# Editing a minibinder against a JAB domain-containing protein

Target, a JAB domain-containing protein: MFFKNKKFERKVLLDKSVLDSIVTFCKMKHPNEGILILKGKSKNGQIKIDGLAIPPFNFTGPTFAGFPHSFLPFDNSYIGVVHSHPSGSAEPSVTDLNNFFGLVSLIIQSPYDDDSIFAWDSSGNTIPLSINDENETEKN

Starting binder, 64 residues: DEKALELMYEFLVKVFVKQFGEPTEEQKEKIRKAAKAAQKDNGIFEFSGDPKKMIKEIDKMEKQ

This is the structural model for those sequences.
Amino acid sequence: MFFKNKKFERKVLLDKSVLDSIVTFCKMKHPNEGILILKGKSKNGQIKIDGLAIPPFNFTGPTFAGFPHSFLPFDNSYIGVVHSHPSGSAEPSVTDLNNFFGLVSLIIQSPYDDDSIFAWDSSGNTIPLSINDENETEKN
Amino acid sequence: DEKALELMYEFLVKVFVKQFGEPTEEQKEKIRKAAKAAQKDNGIFEFSGDPKKMIKEIDKMEKQ
């Protein structure tokens, strides 16, 4: 038996352009770890990621534990963090989970492609991740 | 510092190329100014993954 809200299915929707930017950043930082802040929205168990915030490049030690939360302005759109594992699997460490920020953590591993990125909750469980190859249509 | 600025600039140019093709020299200068502005602020540089909005976001950051 698993505890699941049958009204809501959890998932993460990541815009393709955001994924491409994450991949680009991680390749440029390789073999060092890259870390980016995820911008987006959460509603009814769905997390939509449509933007990024880049922390200062002089920040070294880019694990979640090394990311000072005081850099984050008060902005509800900062919904999580993505970081890279240049030489390891895309699984969160105990330290990553102890310093979890937001609603979702994305971890991408070398070689930094569409099949090397995974989403995790604060308990270290995976969240289904889908890549949105089209932007949302907005009534502008 | 100078290495951080260069990395930020290179990253933004590569994202731009992927979405719009090679930037003009005027567009490169805007990207360079946006990277400098981000480094002078609290060090956080925001952009959406929306290619339709990327040019506006670069202009907005340069003005900050």
């Amino acid at each position: 038996m698993f505890f699941k809200n049958k009204k809501f299915e959890r998932k993460v929707l990541l815009d393709k352009s955001v994924l491409d930017s994450i991949v680009t950043f991680c390749k440029m930082k390789h073999p060092n770890e890259g870390i980016l802040i995820l911008k987006g929205k959460s509603k009814n168990g769905q997390i939509k990621i449509d933007g990024l915030a880049i922390p200062p490049f002089n920040f070294t030690g880019p694990t979640f534990a090394g990311f000072p939360h005081s850099f984050l302005p008060f902005d509800n759109s900062y919904i999580g963090v993505v970081h890279s594992h240049p030489s390891g699997s895309a699984e969160p460490s105990v330290t990553d989970l102890n310093n979890f920020f937001g609603l979702v953590s994305l971890i991408i591993q070398s070689p930094y492609d569409d099949d090397s990125i995974f989403a995790w909750d604060s308990s270290g469980n995976t969240i289904p991740l889908s890549i949105n190859d089209e932007n949302e249509t907005e009534k502008n | 510092d100078e290495k951080a600025l260069e990395l930020m600039y290179e990253f933004l140019v590569k994202v731009f190329v992927k979405q719009f093709g090679e930037p003009t020299e005027e567009q490169k200068e805007k990207i360079r100014k946006a990277a400098k502005a981000a480094q002078k602020d609290n060090g956080i540089f925001e952009f959406s993954g929306d290619p339709k909005k990327m040019i506006k976001e670069i202009d907005k950051m340069e003005k900050q």

The site on the target includes a helix running from Lys16 to Lys29, a strand from Asp50 to Ile54, and the residues just beyond it. The binder lays its first helix against the target helix and pairs its own strand, Phe45 to Phe47, with the target strand.

All structures and outcomes here are a model's predictions, plausible but untested by experiment. Each mutant is compared with the reference, the best design so far, and every edit is to the binder.

## 1. What does K18H + N42F + I44W + D50L do?

This mutant is expected to reduce affinity, and the model cannot place it reliably. Binder Lys18 formed a salt bridge with target Asp20, which a mostly neutral histidine would probably lose. Bulky rings at loop positions 42 and 44 may also crowd the interface.

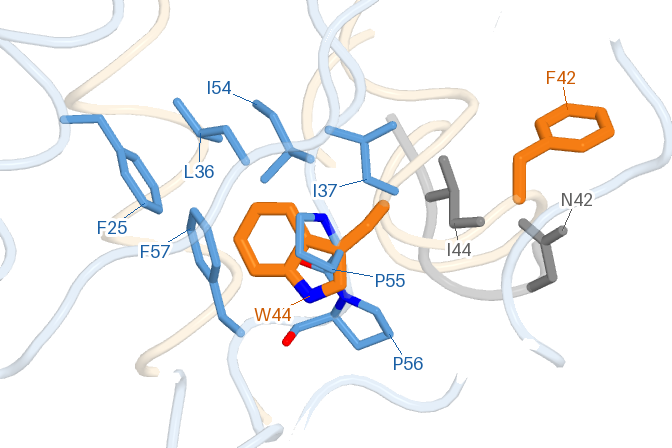
I44W and N42F overlaid on the reference pose near target Ile54, Pro56 and Phe57, with old side chains gray, new ones orange and target residues blue. Here and below, any dashes link polar atoms that lie close in one sampled model; the description keeps to bonds found in a majority of the models.

## 2. How does F11S + K18R + F45I + K52H fare?

Predicted affinity falls sharply, and the binding arrangement becomes uncertain. Binder Phe11 sat among target Ser21, Thr24, Phe25, Met28 and Ile54, a largely nonpolar patch that serine is too small to fill. Replacing binder Phe45, which lay against target Ile54, may add to the loss.

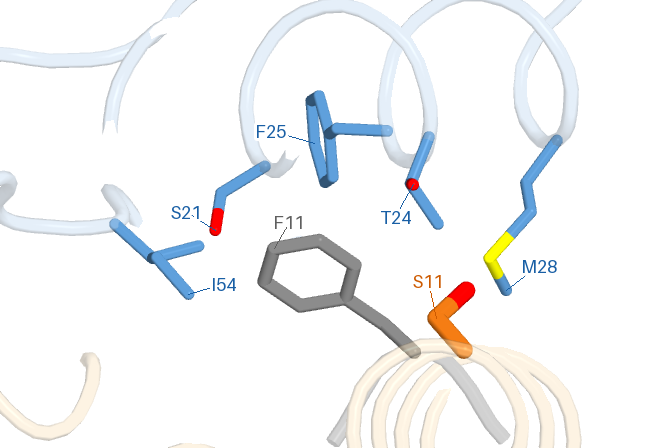
F11S overlaid on the reference pose among target Ser21, Thr24, Phe25, Met28 and Ile54.

## 3. What comes of F11M + G43R?

A large drop in affinity is expected, with no dependable pose. Methionine keeps position 11 hydrophobic but lacks a flat ring. Binder Gly43 only grazed target Ile54 to Pro56, yet its loop may need glycine's flexibility, so either edit could be responsible.

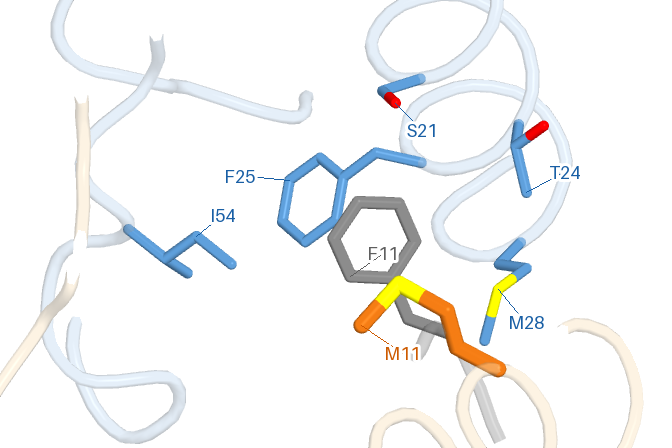
F11M overlaid on the reference pose beside target Phe25, Met28 and Ile54.

## 4. What happens with F47H + S48A?

The pair is expected to reduce affinity, and its placement is unresolved. Binder Phe47 rested on target Ser21, Leu52 and Ile54, where the smaller, more polar histidine plausibly fits less well. Binder Ser48 had little contact to lose.

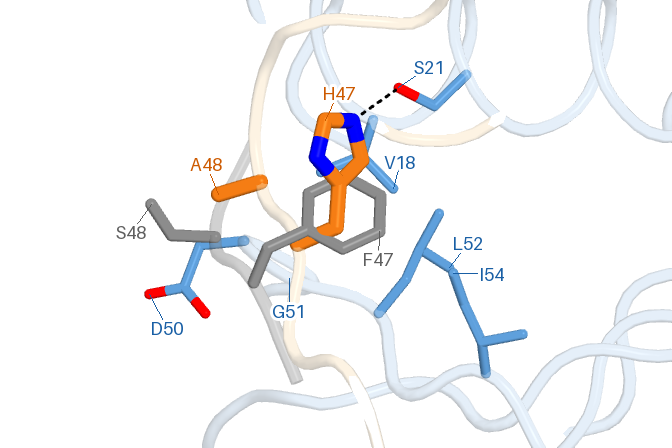
F47H and S48A near target Ser21, Asp50, Leu52 and Ile54.

## 5. What does L7F + F47Y do?

These edits are expected to enhance affinity greatly, and the mutant becomes the reference. Binder Leu7 touched target Met28 and Phe57, whereas Phe7 spreads across Phe25, Met28, Lys29 and Phe59. Binder Tyr47 keeps its backbone bond to target Leu52 and adds a hydrogen bond to Ser21. Both the broader packing and the new bond could contribute.

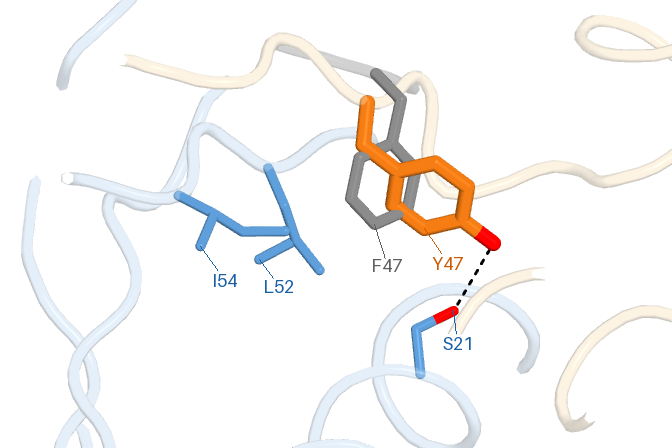
F47Y beside target Ser21, Leu52 and Ile54.

## 6. How does N42G + I44A + F45M + Y47F fare?

The model predicts lower affinity. Shrinking binder residues 42 and 44 gives up packing on target Phe71. Binder Met45 preserves the backbone bond to target Ile54 but loses Phe59, and Phe47 cannot make the side-chain bond to Ser21. The strands still pair, suggesting that pairing needs support from the surrounding side chains.

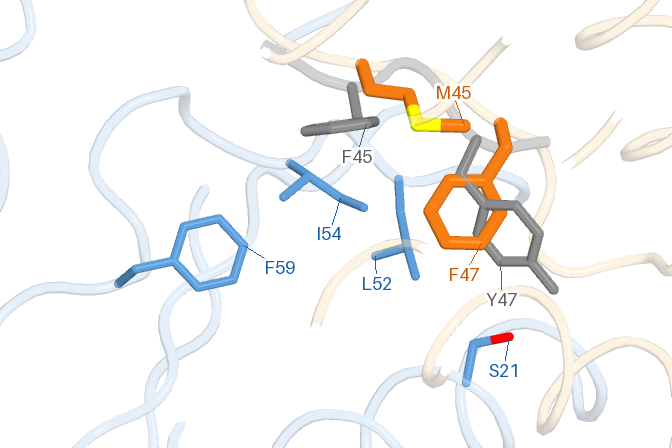
Y47F and F45M near target Ser21, Leu52, Ile54 and Phe59.

## 7. What comes of E10W + G43W?

Affinity is expected to drop steeply. Like the residues they replace, both tryptophans only brush the target, Trp10 at Met28 and Trp43 at Ile54 and Pro56. Binder Ile44 loses target Phe71, perhaps because the loop shifts, but the contacts hardly explain so large an effect.

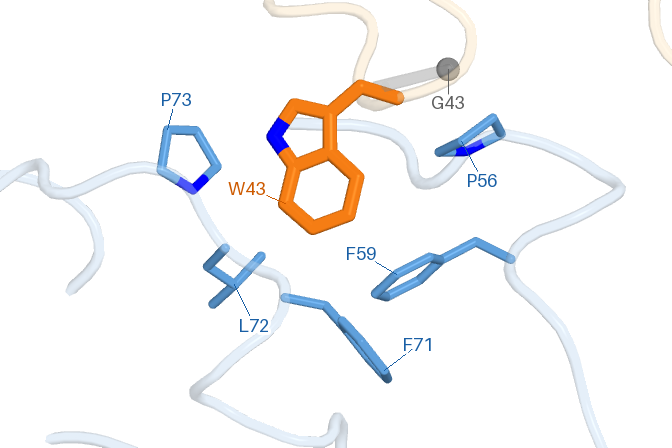
G43W near target Pro56, Phe59 and Phe71.

## 8. What happens with F7Y + F11L + F20W + K52R?

This combination is expected to reduce affinity. Binder Leu11 holds target Phe25 and Met28 but no longer reaches Ser21, Thr24 or Ile54. Binder Tyr7 keeps target Lys29 and trades Phe25, Met28 and Phe59 for Phe57, while the Lys18 salt bridge to target Asp20 disappears. Binder positions 20 and 52 make no lasting contact, so thinner packing along the helix is a likely cause.

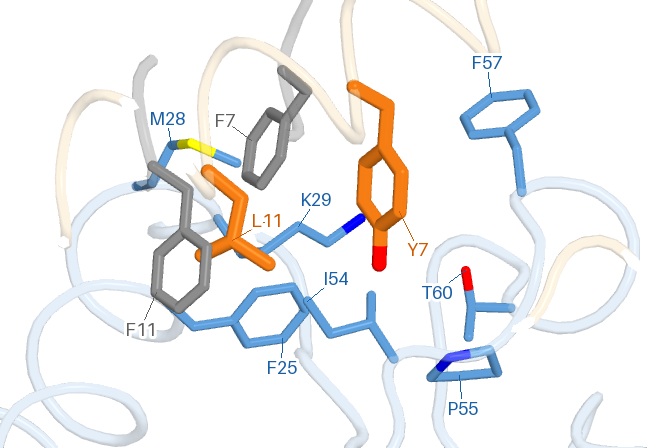
F11L and F7Y near target Phe25, Met28, Lys29, Ile54 and Phe57.

## 9. What does F11Q + V15Y do?

Predicted affinity is much lower, and the model settles on no clear pose. Glutamine brings a polar amide to the nonpolar patch that binder Phe11 covered. Tyrosine may also be too large for the spot binder Val15 occupied against target Ser21 and Thr24.

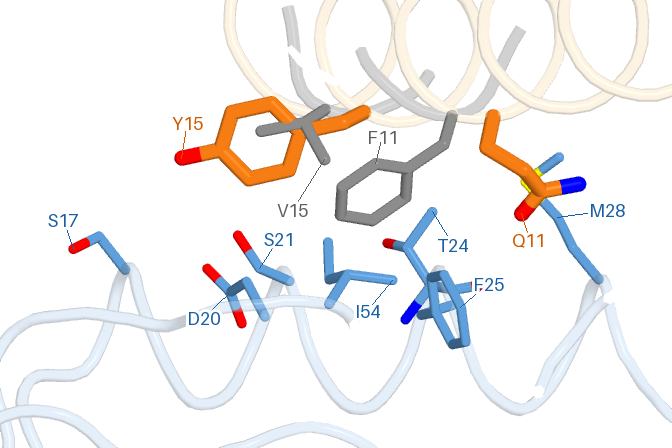
V15Y and F11Q overlaid on the reference pose near target Ser21, Thr24, Phe25 and Met28.

## 10. How does E10L + D50P fare?

It is expected to reduce affinity severely, leaving the placement in doubt. Binder Glu10 only skimmed target Met28, and binder Asp50 target Ser17, so lost contacts explain little. Proline might distort the loop after the binder's strand.

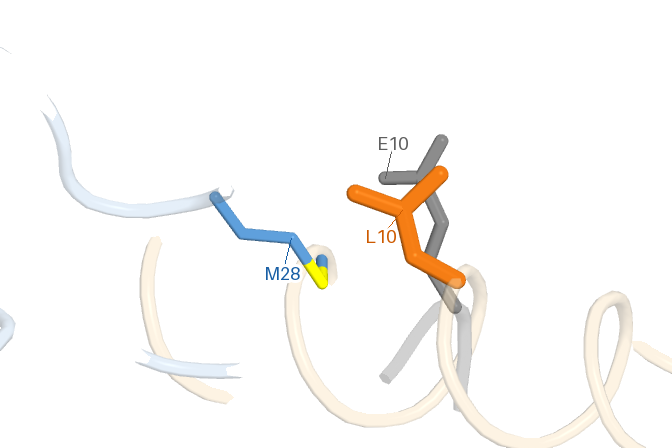
E10L overlaid on the reference pose beside target Met28.

## 11. What comes of E10Q + G43N?

Again a large loss of affinity is predicted, without a trustworthy pose. Neither original residue made much contact. The binder may depend on glycine's backbone freedom at 43 or on the charge at 10, but these edits cannot separate the two.

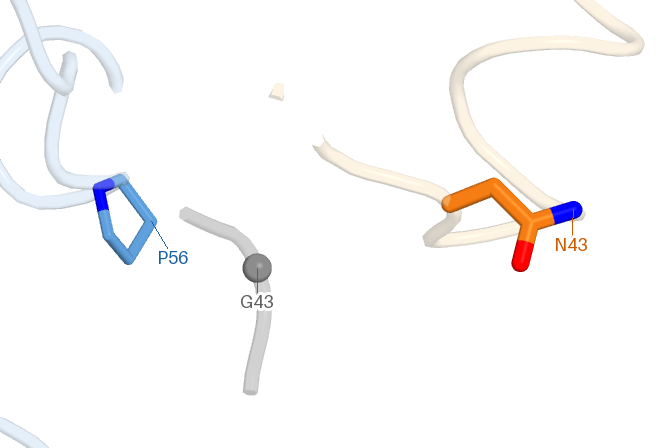
G43N overlaid on the reference pose beside target Pro56.

## 12. What happens with K14R + I44F?

The pair is expected to enhance affinity and is carried forward as the reference. Binder Arg14 lies on target Thr24 and Met28, as lysine did. Binder residue 44 moves from target Ala53 and Phe71 to Pro55, Pro56 and Leu72. Aromatic rings stack well on proline, which may help offset the loss of the binder's Lys18 salt bridge to Asp20.

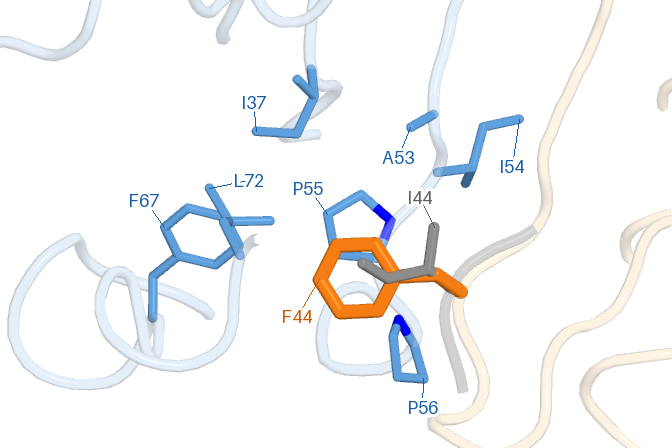
I44F near target Ala53, Pro55, Pro56 and Leu72.

## 13. What does V15I + F45R do?

Modelled affinity falls a long way, and no convincing pose emerges. Isoleucine adds bulk where binder Val15 met target Ser21 and Thr24. Arginine could in principle keep binder Phe45's backbone bond to target Ile54, but its charge probably suits that nonpolar neighborhood poorly.

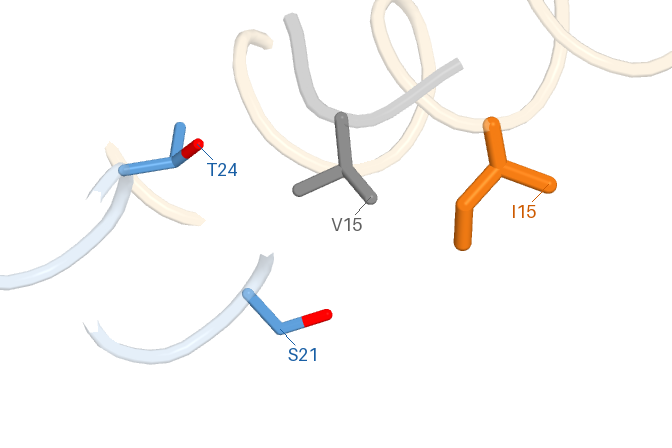
V15I overlaid on the reference pose beside target Ser21 and Thr24.

## 14. How does Q19R + E46R fare?

Affinity is expected to stay about level, so the reference stands. Binder Arg19 gains a salt bridge with target Asp20 but loses a hydrogen bond to the Ser17 backbone. Binder Arg46 still bonds to target Tyr78, but sets a positive charge beside Lys39, where glutamate formed a salt bridge. Gains and losses may cancel.

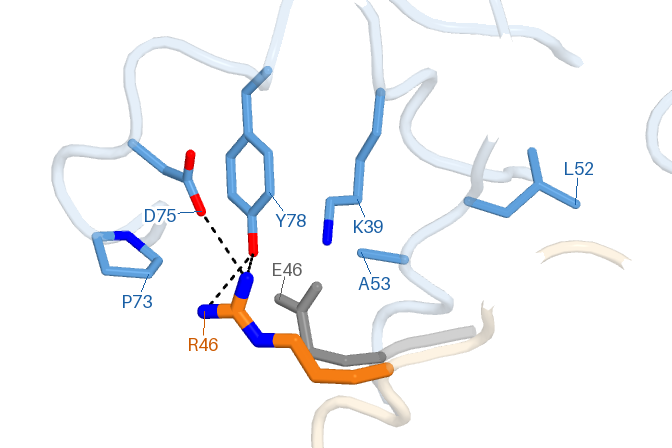
E46R near target Lys39, Asp75 and Tyr78.

## 15. What comes of F11N + S48Y?

A major reduction in affinity is expected, and the model cannot seat the binder with confidence. Asparagine is short and polar, an unlikely substitute for binder Phe11 against target Phe25, Met28 and Ile54. Tyrosine also adds bulk where binder Ser48 lightly met target Asp50 and Gly51.

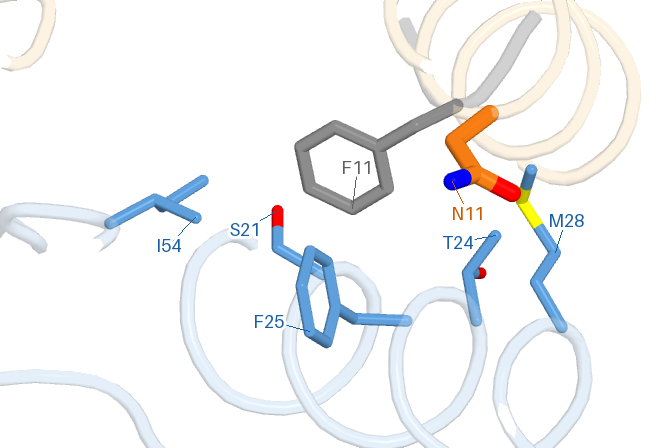
F11N overlaid on the reference pose beside target Phe25, Met28 and Ile54.

## 16. What happens with A4I + F20Y?

This mutant is expected to enhance affinity and takes over as the reference. Binder Ile4 touches target Phe59 as alanine did, possibly covering it better, though binder Met8 loses that contact. Binder Tyr20 stays clear of the target, and the Gly49 backbone switches its hydrogen bond from target Ser17 to Ser21. These shifts give no clear explanation.

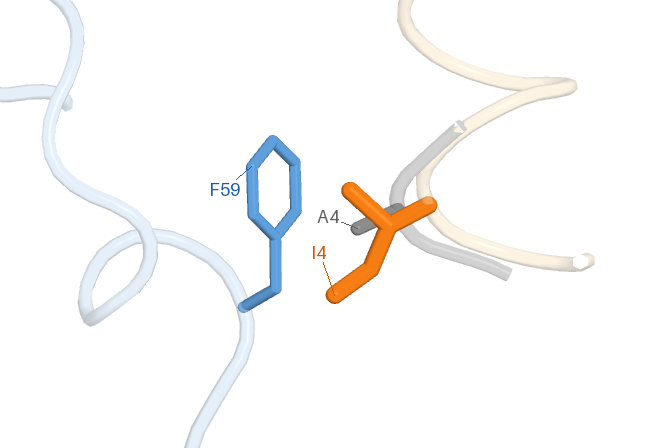
A4I beside target Phe59.

## 17. What does D1S + K18R + D41N + Y47F do?

Predicted affinity rises, making this the new reference. Binder Lys18 merely lay against target Asp20, while Arg18 forms salt bridges with Asp20 and Asp114 and touches Val23, despite the nearby positive Lys16 and Lys27. Binder Phe47 gives up the bond to target Ser21, and binder Asn42 gains a backbone bond to Phe57. Ser1 and Asn41 stay off the target. The salt bridges plausibly help, though arginine did not rescue mutant 2.

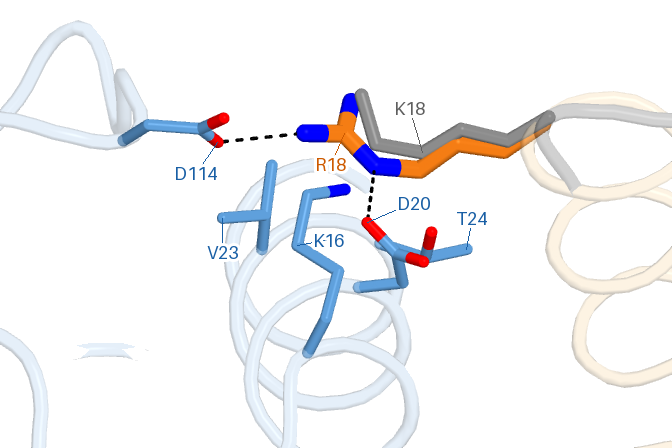
K18R near target Lys16, Asp20, Val23 and Asp114.

## 18. How does Y20W + E46L fare?

No real change in affinity is expected, and the reference is kept. Binder Trp20 just reaches target Asn135. Binder Leu46 exchanges the bonds to target Lys39 and Tyr78 for packing on Ala53, and removes a negative charge near Asp75, which may even out.

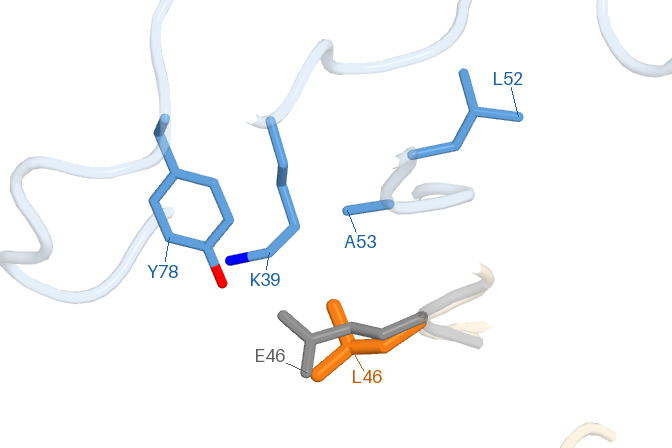
E46L near target Lys39, Ala53 and Tyr78.

## The final design and what the target wants

The best design is mutant 17: SEKILEFMYEFLVRVFVRQYGEPTEEQKEKIRKAAKAAQKNNGFFEFSGDPKKMIKEIDKMEKQ

It differs from the start by D1S + A4I + L7F + K14R + K18R + F20Y + D41N + I44F. Its interface is modelled with confidence, and its predicted affinity is far higher.

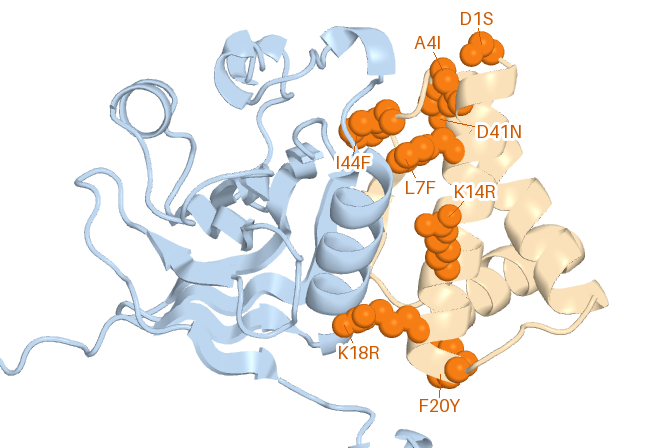
The final complex, with the target pale blue, the binder pale orange and side chains that differ from the start as orange spheres.

Because edits always came in groups, each positional preference is an inference. The predictions favor a hydrophobic helix face, with binder Phe7 and Phe11 over target Phe25 and Met28, Ile4 on Phe57, and a small Val15 against Ser21 and Thr24. Further along, they favor arginine at 18, reaching target Asp20 and Asp114.

They also favor strand pairing with target Leu52 and Ile54, supported by binder Phe45 and by phenylalanine or tyrosine at 47, with Phe44 against target Pro56. Binder position 46 appears tolerant.

Replacing binder Phe11 or Phe45, or enlarging Val15, is best avoided. The same goes for changing Gly43 or Glu10: they touch the target little, yet every mutant that alters either is predicted to bind much more weakly.